Editing a nanobody against LptC

The target is the LPS export ABC transporter protein LptC from the Bacteroidota/Chlorobiota group.

Target sequence: MEDQKMRPARYLSLFMVTALLFAGTACNKFVVKNVDYSHKIESVLTPDETGSVTDVRHGISFNINPFLKQEFGEDSSHTVDEVRLIRDSKGYYFITANDFKHVYVMEPEKSELKLENRIKVSDSGLNAPAFNMRDTMVQLIQSDSNTVVTLSAKGKIKQEEQS

Starting nanobody, numbered sequentially rather than by an antibody scheme: QVQLQESGGGLVEAGGSLRLSCLGSGLFSSIHVIGWFRQAPGKEREFVASINLRTGSTNYADSVKGRFTISRDNAKNTVYLQMSSLKPEDTAVYYCAGYELWKPAVWGQGTQVTVSS

Co-folded model of the target and the binder:
Amino acid sequence: MEDQKMRPARYLSLFMVTALLFAGTACNKFVVKNVDYSHKIESVLTPDETGSVTDVRHGISFNINPFLKQEFGEDSSHTVDEVRLIRDSKGYYFITANDFKHVYVMEPEKSELKLENRIKVSDSGLNAPAFNMRDTMVQLIQSDSNTVVTLSAKGKIKQEEQS
Amino acid sequence: QVQLQESGGGLVEAGGSLRLSCLGSGLFSSIHVIGWFRQAPGKEREFVASINLRTGSTNYADSVKGRFTISRDNAKNTVYLQMSSLKPEDTAVYYCAGYELWKPAVWGQGTQVTVSS
Repeated sequence: MEDQKMRPARYLSLFMVTALLFAGTACNKFVVKNVDYSHKIESVLTPDETGSVTDVRHGISFNINPFLKQEFGEDSSHTVDEVRLIRDSKGYYFITANDFKHVYVMEPEKSELKLENRIKVSDSGLNAPAFNMRDTMVQLIQSDSNTVVTLSAKGKIKQEEQS
Repeated sequence: QVQLQESGGGLVEAGGSLRLSCLGSGLFSSIHVIGWFRQAPGKEREFVASINLRTGSTNYADSVKGRFTISRDNAKNTVYLQMSSLKPEDTAVYYCAGYELWKPAVWGQGTQVTVSS
């Protein structure tokens, strides 16, 4: 069946046709498998001095400061030491950090990362959040372990009861 | 658009050295991180090394620490991967990737490195 993933160099080794006919145009078409080449495991990332965050394994870079401003206000000096990121099976990125009230969902486009959703997950701020992948679904877990939230790019899915 | 071109691959005996180059063109000034990856036949692509072009900070995969060195020449829009003490398991196609804020990574076309026993 059809698999689509970033596989740039394999196609370039093909010599059945003058390679120059393929060089620029063929690079935009990739065969992608149902299994993503990206790591399924959560990334824990440290912003640099300018707020830039780069996840080399998942192939993205962004700045956390716009999210900090949305969470804590334009004039806040709030910072985060760690940014939590996971990618779901459809290629959406889920981003959050300690004290955030939301999970930010980014959609990869051809030339841009686009904010797809901003999912409210806490009224008072997350406490040492982490992501997990379970049964192809993203789970958000907090350190006090009383709450597990299952997420999709569209929002919360069948929220578990508080215990 | 940023374009990246790898060069410097080839055939080398085990224990030998090669230097790979990643040459950037276009809007290269918007790239703030360059990474090297490799993919052996039948295997998933794996991380090798990265460098932050603004700070010079580097990271390496454990499998190459002490043997590979990533460096930059910002005046030439070029990032190098110096590979030493090469082993047959280093045989792969090597790719460079460039990272811009709010964009997916851009990739070079790859250069073959073959290490013979």

Every structure and outcome here comes from computational prediction, not from an assay.

Design 1 puts L101R into the starting nanobody, which serves as the template until something improves on it. L101, in CDR3, packs against S61 and F62 on a target strand. Carrying L101R, the binder is predicted to be severely impaired in binding. The model cannot place it reliably, so there are no new contacts to read. A long, charged side chain is probably a poor substitute for leucine beside an aromatic ring.

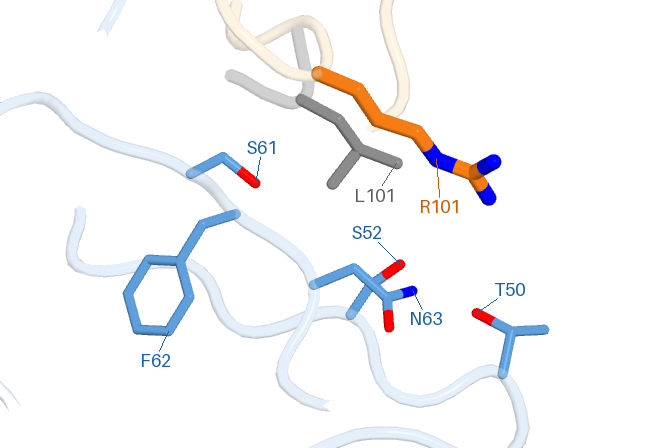
L101R, laid onto the template's pose near target S61, F62 and N63, with the old side chain gray, the new one orange and target residues blue. Each close-up shows one of several predicted models, with close polar atoms joined by dashes; the text goes by what most predictions agree on, which may be fewer bonds.

Design 2 is H32N/V33Y/R54K. In CDR1, H32 hydrogen-bonds to target T54 and S61, and V33 rests on target T54. In CDR2, R54 forms a salt bridge with target D48 and a hydrogen bond with target S52. The variant's computed affinity seems far lower than the template's. No dependable pose emerges. Altered hydrogen-bond geometry or the bulk of tyrosine could be responsible, but the edits cannot be separated.

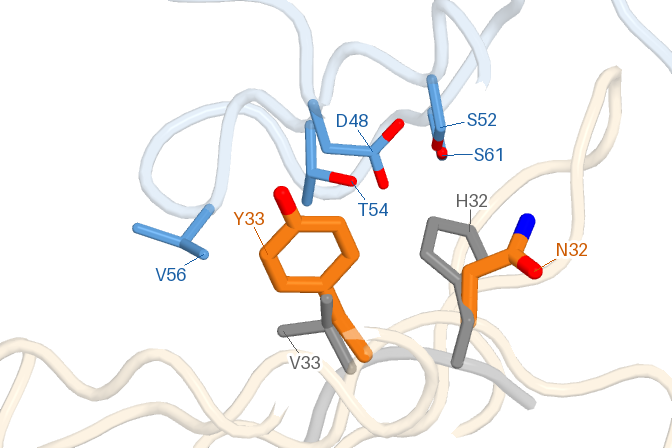
H32N and V33Y, with target D48, S52, T54, V56 and S61.

Design 3 is P104Y, in CDR3, where the proline lies against target S111 and E112. Relative to the template, P104Y makes the predicted interaction stronger. The pose shifts, and the tyrosine packs against target I60, Y93, P108, S111 and L113, hydrogen-bonds to Y93 and pairs its backbone with that of S111. Binder K103 also settles against target E112. The gain plausibly comes from a ring that covers a largely hydrophobic patch, together with a backbone NH that proline lacks. This design becomes the template.

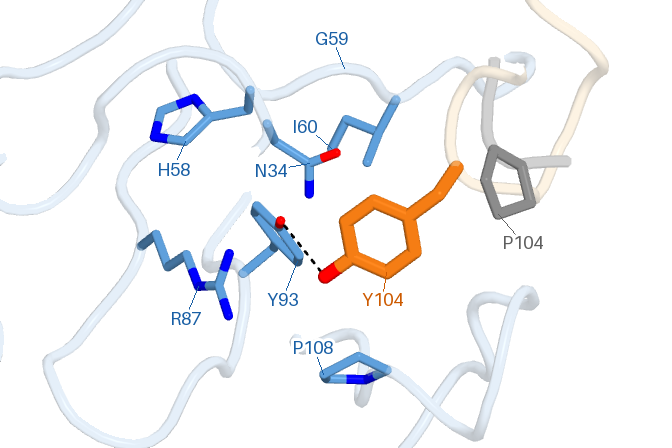
P104Y, with target residues including I60, Y93 and P108.

Design 4 is N52D/L101I/A105T. In the current template, N52 of CDR2 hydrogen-bonds to target D48, and L101 touches target S52, S61, F62 and N63. A105, in CDR3, sits against target G59, and their backbones are hydrogen-bonded. When these edits go into the binder, predicted affinity falls sharply. The complex has no trustworthy pose. Aspartate could repel target D48, and the beta-branched isoleucine and threonine could crowd the target strand, but no single edit can be blamed.

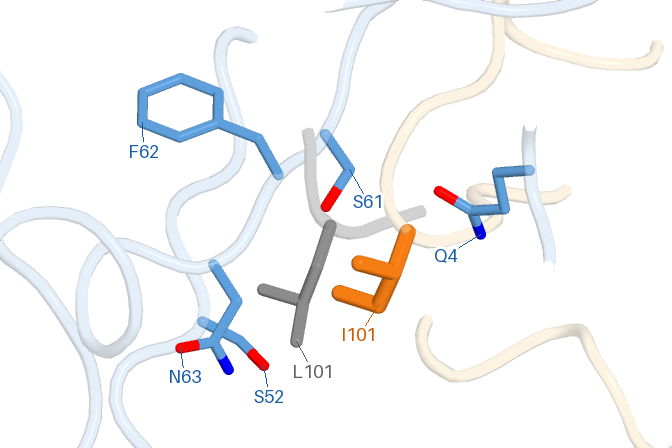
L101I, with target residues including S52, S61, F62 and N63.

Design 5 is E100Q. This CDR3 glutamate only grazes target S61. In simulations of the complex, the variant binds about as favorably as the template. Glutamine makes the same marginal contact, which suggests that the charge here matters little. The edit is not kept.

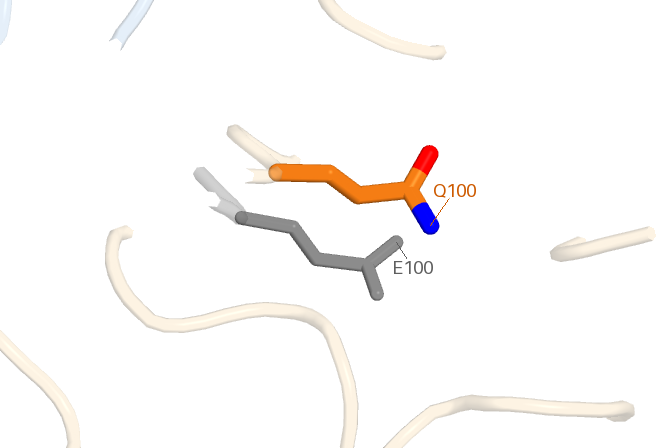
E100Q, with no target residue close enough to be drawn.

Design 6 tries H32A, at the CDR1 histidine that hydrogen-bonds to target S61. Binding drops steeply, per the model, and the binder's position becomes uncertain. An alanine side chain cannot make that bond, so the histidine probably helps anchor CDR1, though it may also support the loop's shape.

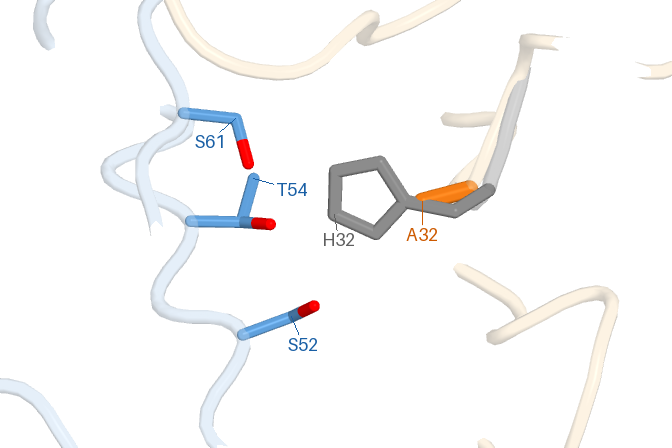
H32A, laid onto the template's pose beside target S52, T54 and S61.

Design 7 is V33A/T55I/Y104G. Binder V33 touches target T54, T55 of CDR2 touches target E49, and Y104 covers the patch around target I60, Y93 and L113. Carrying these edits, the binder is predicted to be greatly impaired in binding. In a shifted pose, A33 still meets target T54 and I55 meets target D48, while G104 keeps only the backbone bond to target S111. Binder H32, N52 and K103 lose their contacts, and new packing of binder F47 on target R57 and binder S50 on target V56 does not make up the difference. Removing the tyrosine ring is a likely contributor, although this design does not isolate it.

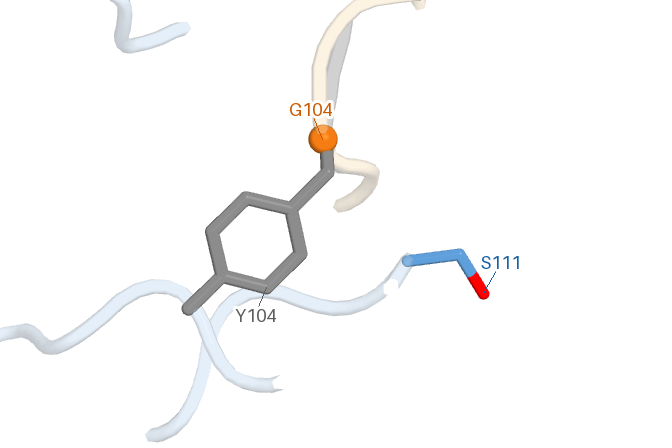
Y104G and target S111, with the old binder laid onto the new pose.

Design 8 is L101F, replacing the CDR3 leucine that touches target S52, S61, F62 and N63. The variant's modelled affinity appears far lower than the template's. Phenylalanine reaches the same residues, but the pose moves. Binder Y99 loses its hydrogen bond to the backbone of target V56, and binder W102 leaves target N63, while binder H32 gains a bond to target S52. The ring may be too bulky to fit without displacing its neighbors. Taken with L101R, this suggests that the site selects for shape as well as hydrophobicity.

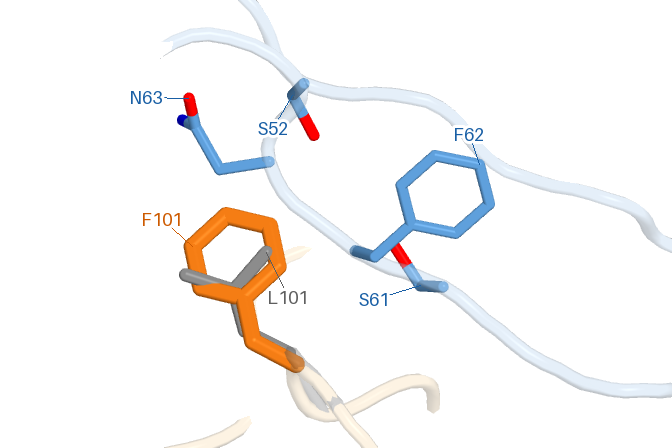
L101F and target S52, S61, F62 and N63, with the old binder laid onto the new pose.

Design 9 is K103A, at the CDR3 lysine that lies against target E112. Relative to the template, K103A makes the computed interaction weaker. Alanine only brushes the nearby surface, including target S111, E112 and L113, and binder Y104 loses its hydrogen bond to target Y93. The lysine's reach and its positive charge near a glutamate are probably both useful.

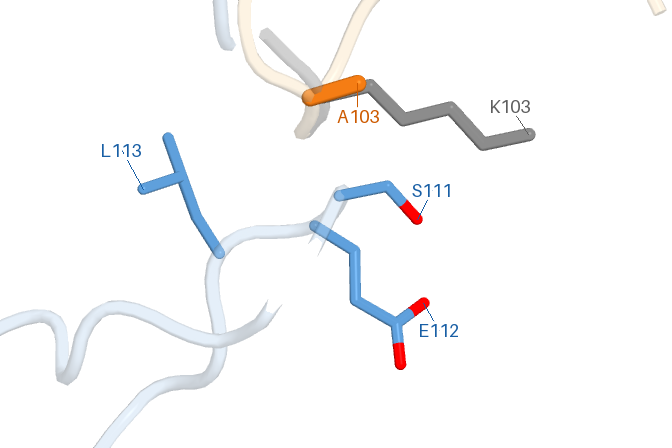
K103A, with target S111, E112 and L113.

Design 10 is K103L, another replacement for the lysine next to target E112. With leucine in this position, predicted affinity falls a long way, and the model finds no convincing arrangement of the complex. Restoring bulk without charge does not appear to help, and a branched, nonpolar side chain may suit this acidic neighbor poorly.

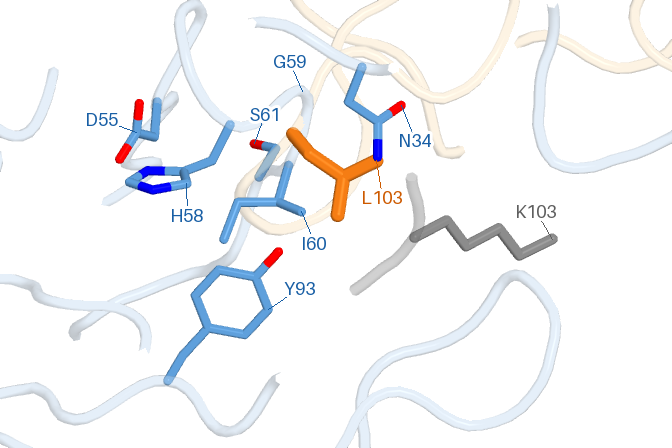
K103L, laid onto the template's pose near target residues including G59, I60, S61 and Y93.

Design 11 is N52S, changing the CDR2 asparagine that hydrogen-bonds to target D48. In the modelled complex, the variant binds about as favorably as the template. The serine holds no persistent contact, and binder Y95 picks up packing against target V31. The bond to D48 seems either dispensable or offset by that new contact. The template keeps its asparagine.

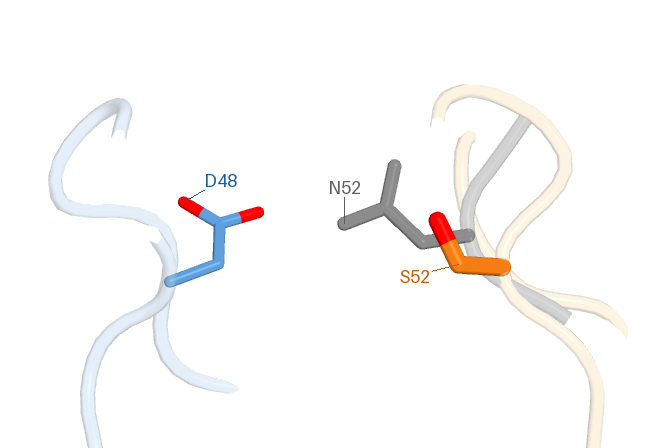
N52S, with target D48.

Design 12 tries Y99K. This CDR3 tyrosine packs against target T54, V56 and G59 and hydrogen-bonds to the backbone of V56. Binding drops heavily, per the model, and no reliable pose remains. Lysine probably cannot replace a flat ring on this uncharged surface, where its charge would be costly to bury.

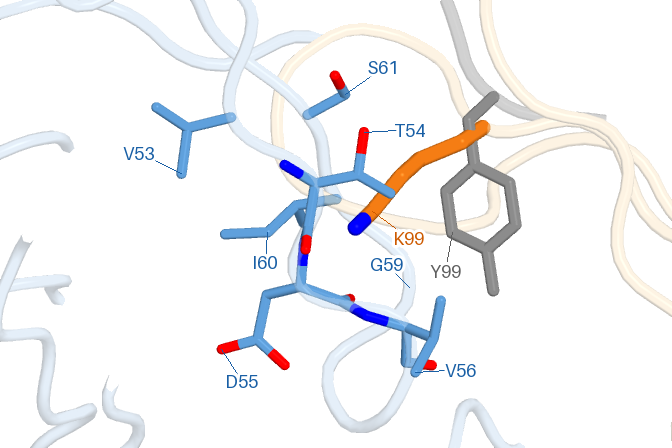
Y99K, laid onto the template's pose near target residues including T54, V56 and G59.

Design 13 is R54T/E100Q/K103R. In the current template, binder R54 only skims target T50, E100 grazes target S61, and K103 lies against target E112. Carrying these edits, the binder is predicted to be improved in binding. Binder T54 and Q100 remain marginal, whereas R103 packs against target E112, forms a salt bridge with it and hydrogen-bonds to target S111. The pose shifts, and framework F37 loses touch with target V56. Arginine's broad, charged head is a plausible source of the gain, and E100Q alone made little difference, but neither K103R nor R54T is tested by itself. All three edits pass into the new template.

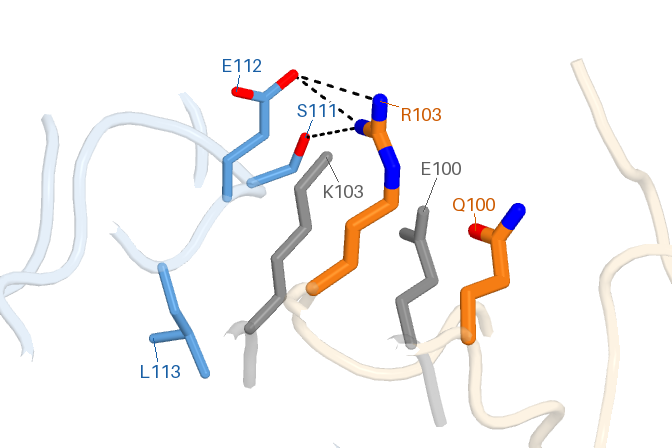
K103R and E100Q, with target S111, E112 and L113.

Design 14 is Y99F, which removes the hydroxyl from the tyrosine that packs on target T54, V56 and G59 and bonds to the V56 backbone. The variant's predicted affinity appears higher than the template's. The hydrogen bond goes, but in an adjusted pose the ring keeps its packing and also reaches target I60 and S61. Binder F37 returns to target V56. Together with Y99K, this suggests that the ring is what matters, and that it may seat better without the hydroxyl. Y99F joins the template.

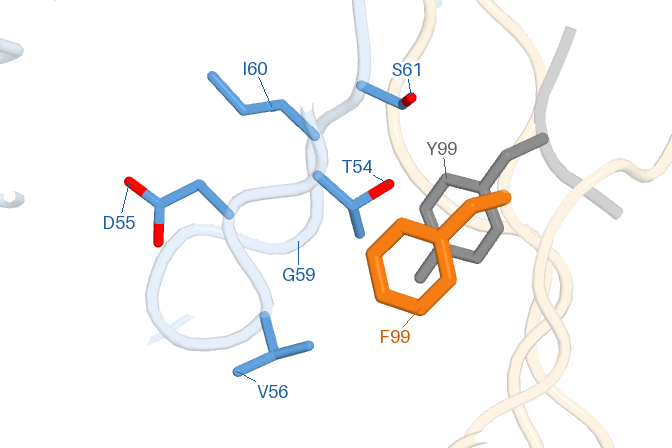
Y99F, with target T54, D55, V56, G59, I60 and S61.

Design 15 is R103E, at the arginine that bonds to target S111 and forms a salt bridge with target E112. Relative to the template, R103E makes the modelled interaction much weaker. The pose shifts, and the glutamate still lies against E112 but makes neither bond. Repulsion between the adjacent negative charges is the likely reason, in keeping with the losses on replacing lysine with uncharged residues here. The template is unchanged.

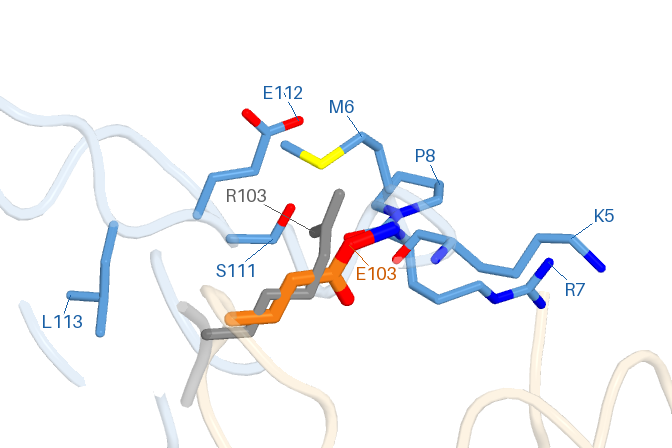
R103E and target residues including S111, E112 and L113, with the old binder laid onto the new pose.

The best overall is design 14, which carries R54T/Y99F/E100Q/K103R/P104Y. Its interface is confidently modelled, and it is predicted to bind far better than the starting nanobody.

Final sequence: QVQLQESGGGLVEAGGSLRLSCLGSGLFSSIHVIGWFRQAPGKEREFVASINLTTGSTNYADSVKGRFTISRDNAKNTVYLQMSSLKPEDTAVYYCAGFQLWRYAVWGQGTQVTVSS

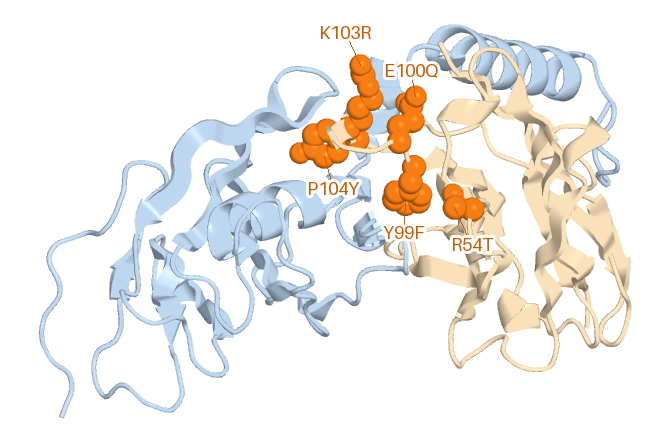
The whole final complex, with the target pale blue, the binder pale orange and the side chains that differ from the start shown as orange spheres.

Against this target, the predictions favor an interface carried by CDR3, with backbone hydrogen bonds from binder W102 to target S61 and L113, from Y104 to target S111, and from A105 to target G59. They favor phenylalanine at binder position 99, over target T54, V56 and G59 to S61, and leucine at 101, beside target F62. Position 103 does best with a long, positive side chain facing target E112, and 104 with tyrosine on the patch around target I60, Y93, P108 and L113. Binder W102 packs against target F62, N63, F67 and M106, and framework F37 and F47 against target V56, though none of these binder residues is varied. In CDR1, the predictions favor keeping H32 for its bond to target S61.

Binder positions 52 and 100 tolerate the mild polar substitutions tried alone. The changes the predictions argue against are lysine at 99, arginine or phenylalanine at 101, alanine at 32, and a nonpolar or acidic residue at 103.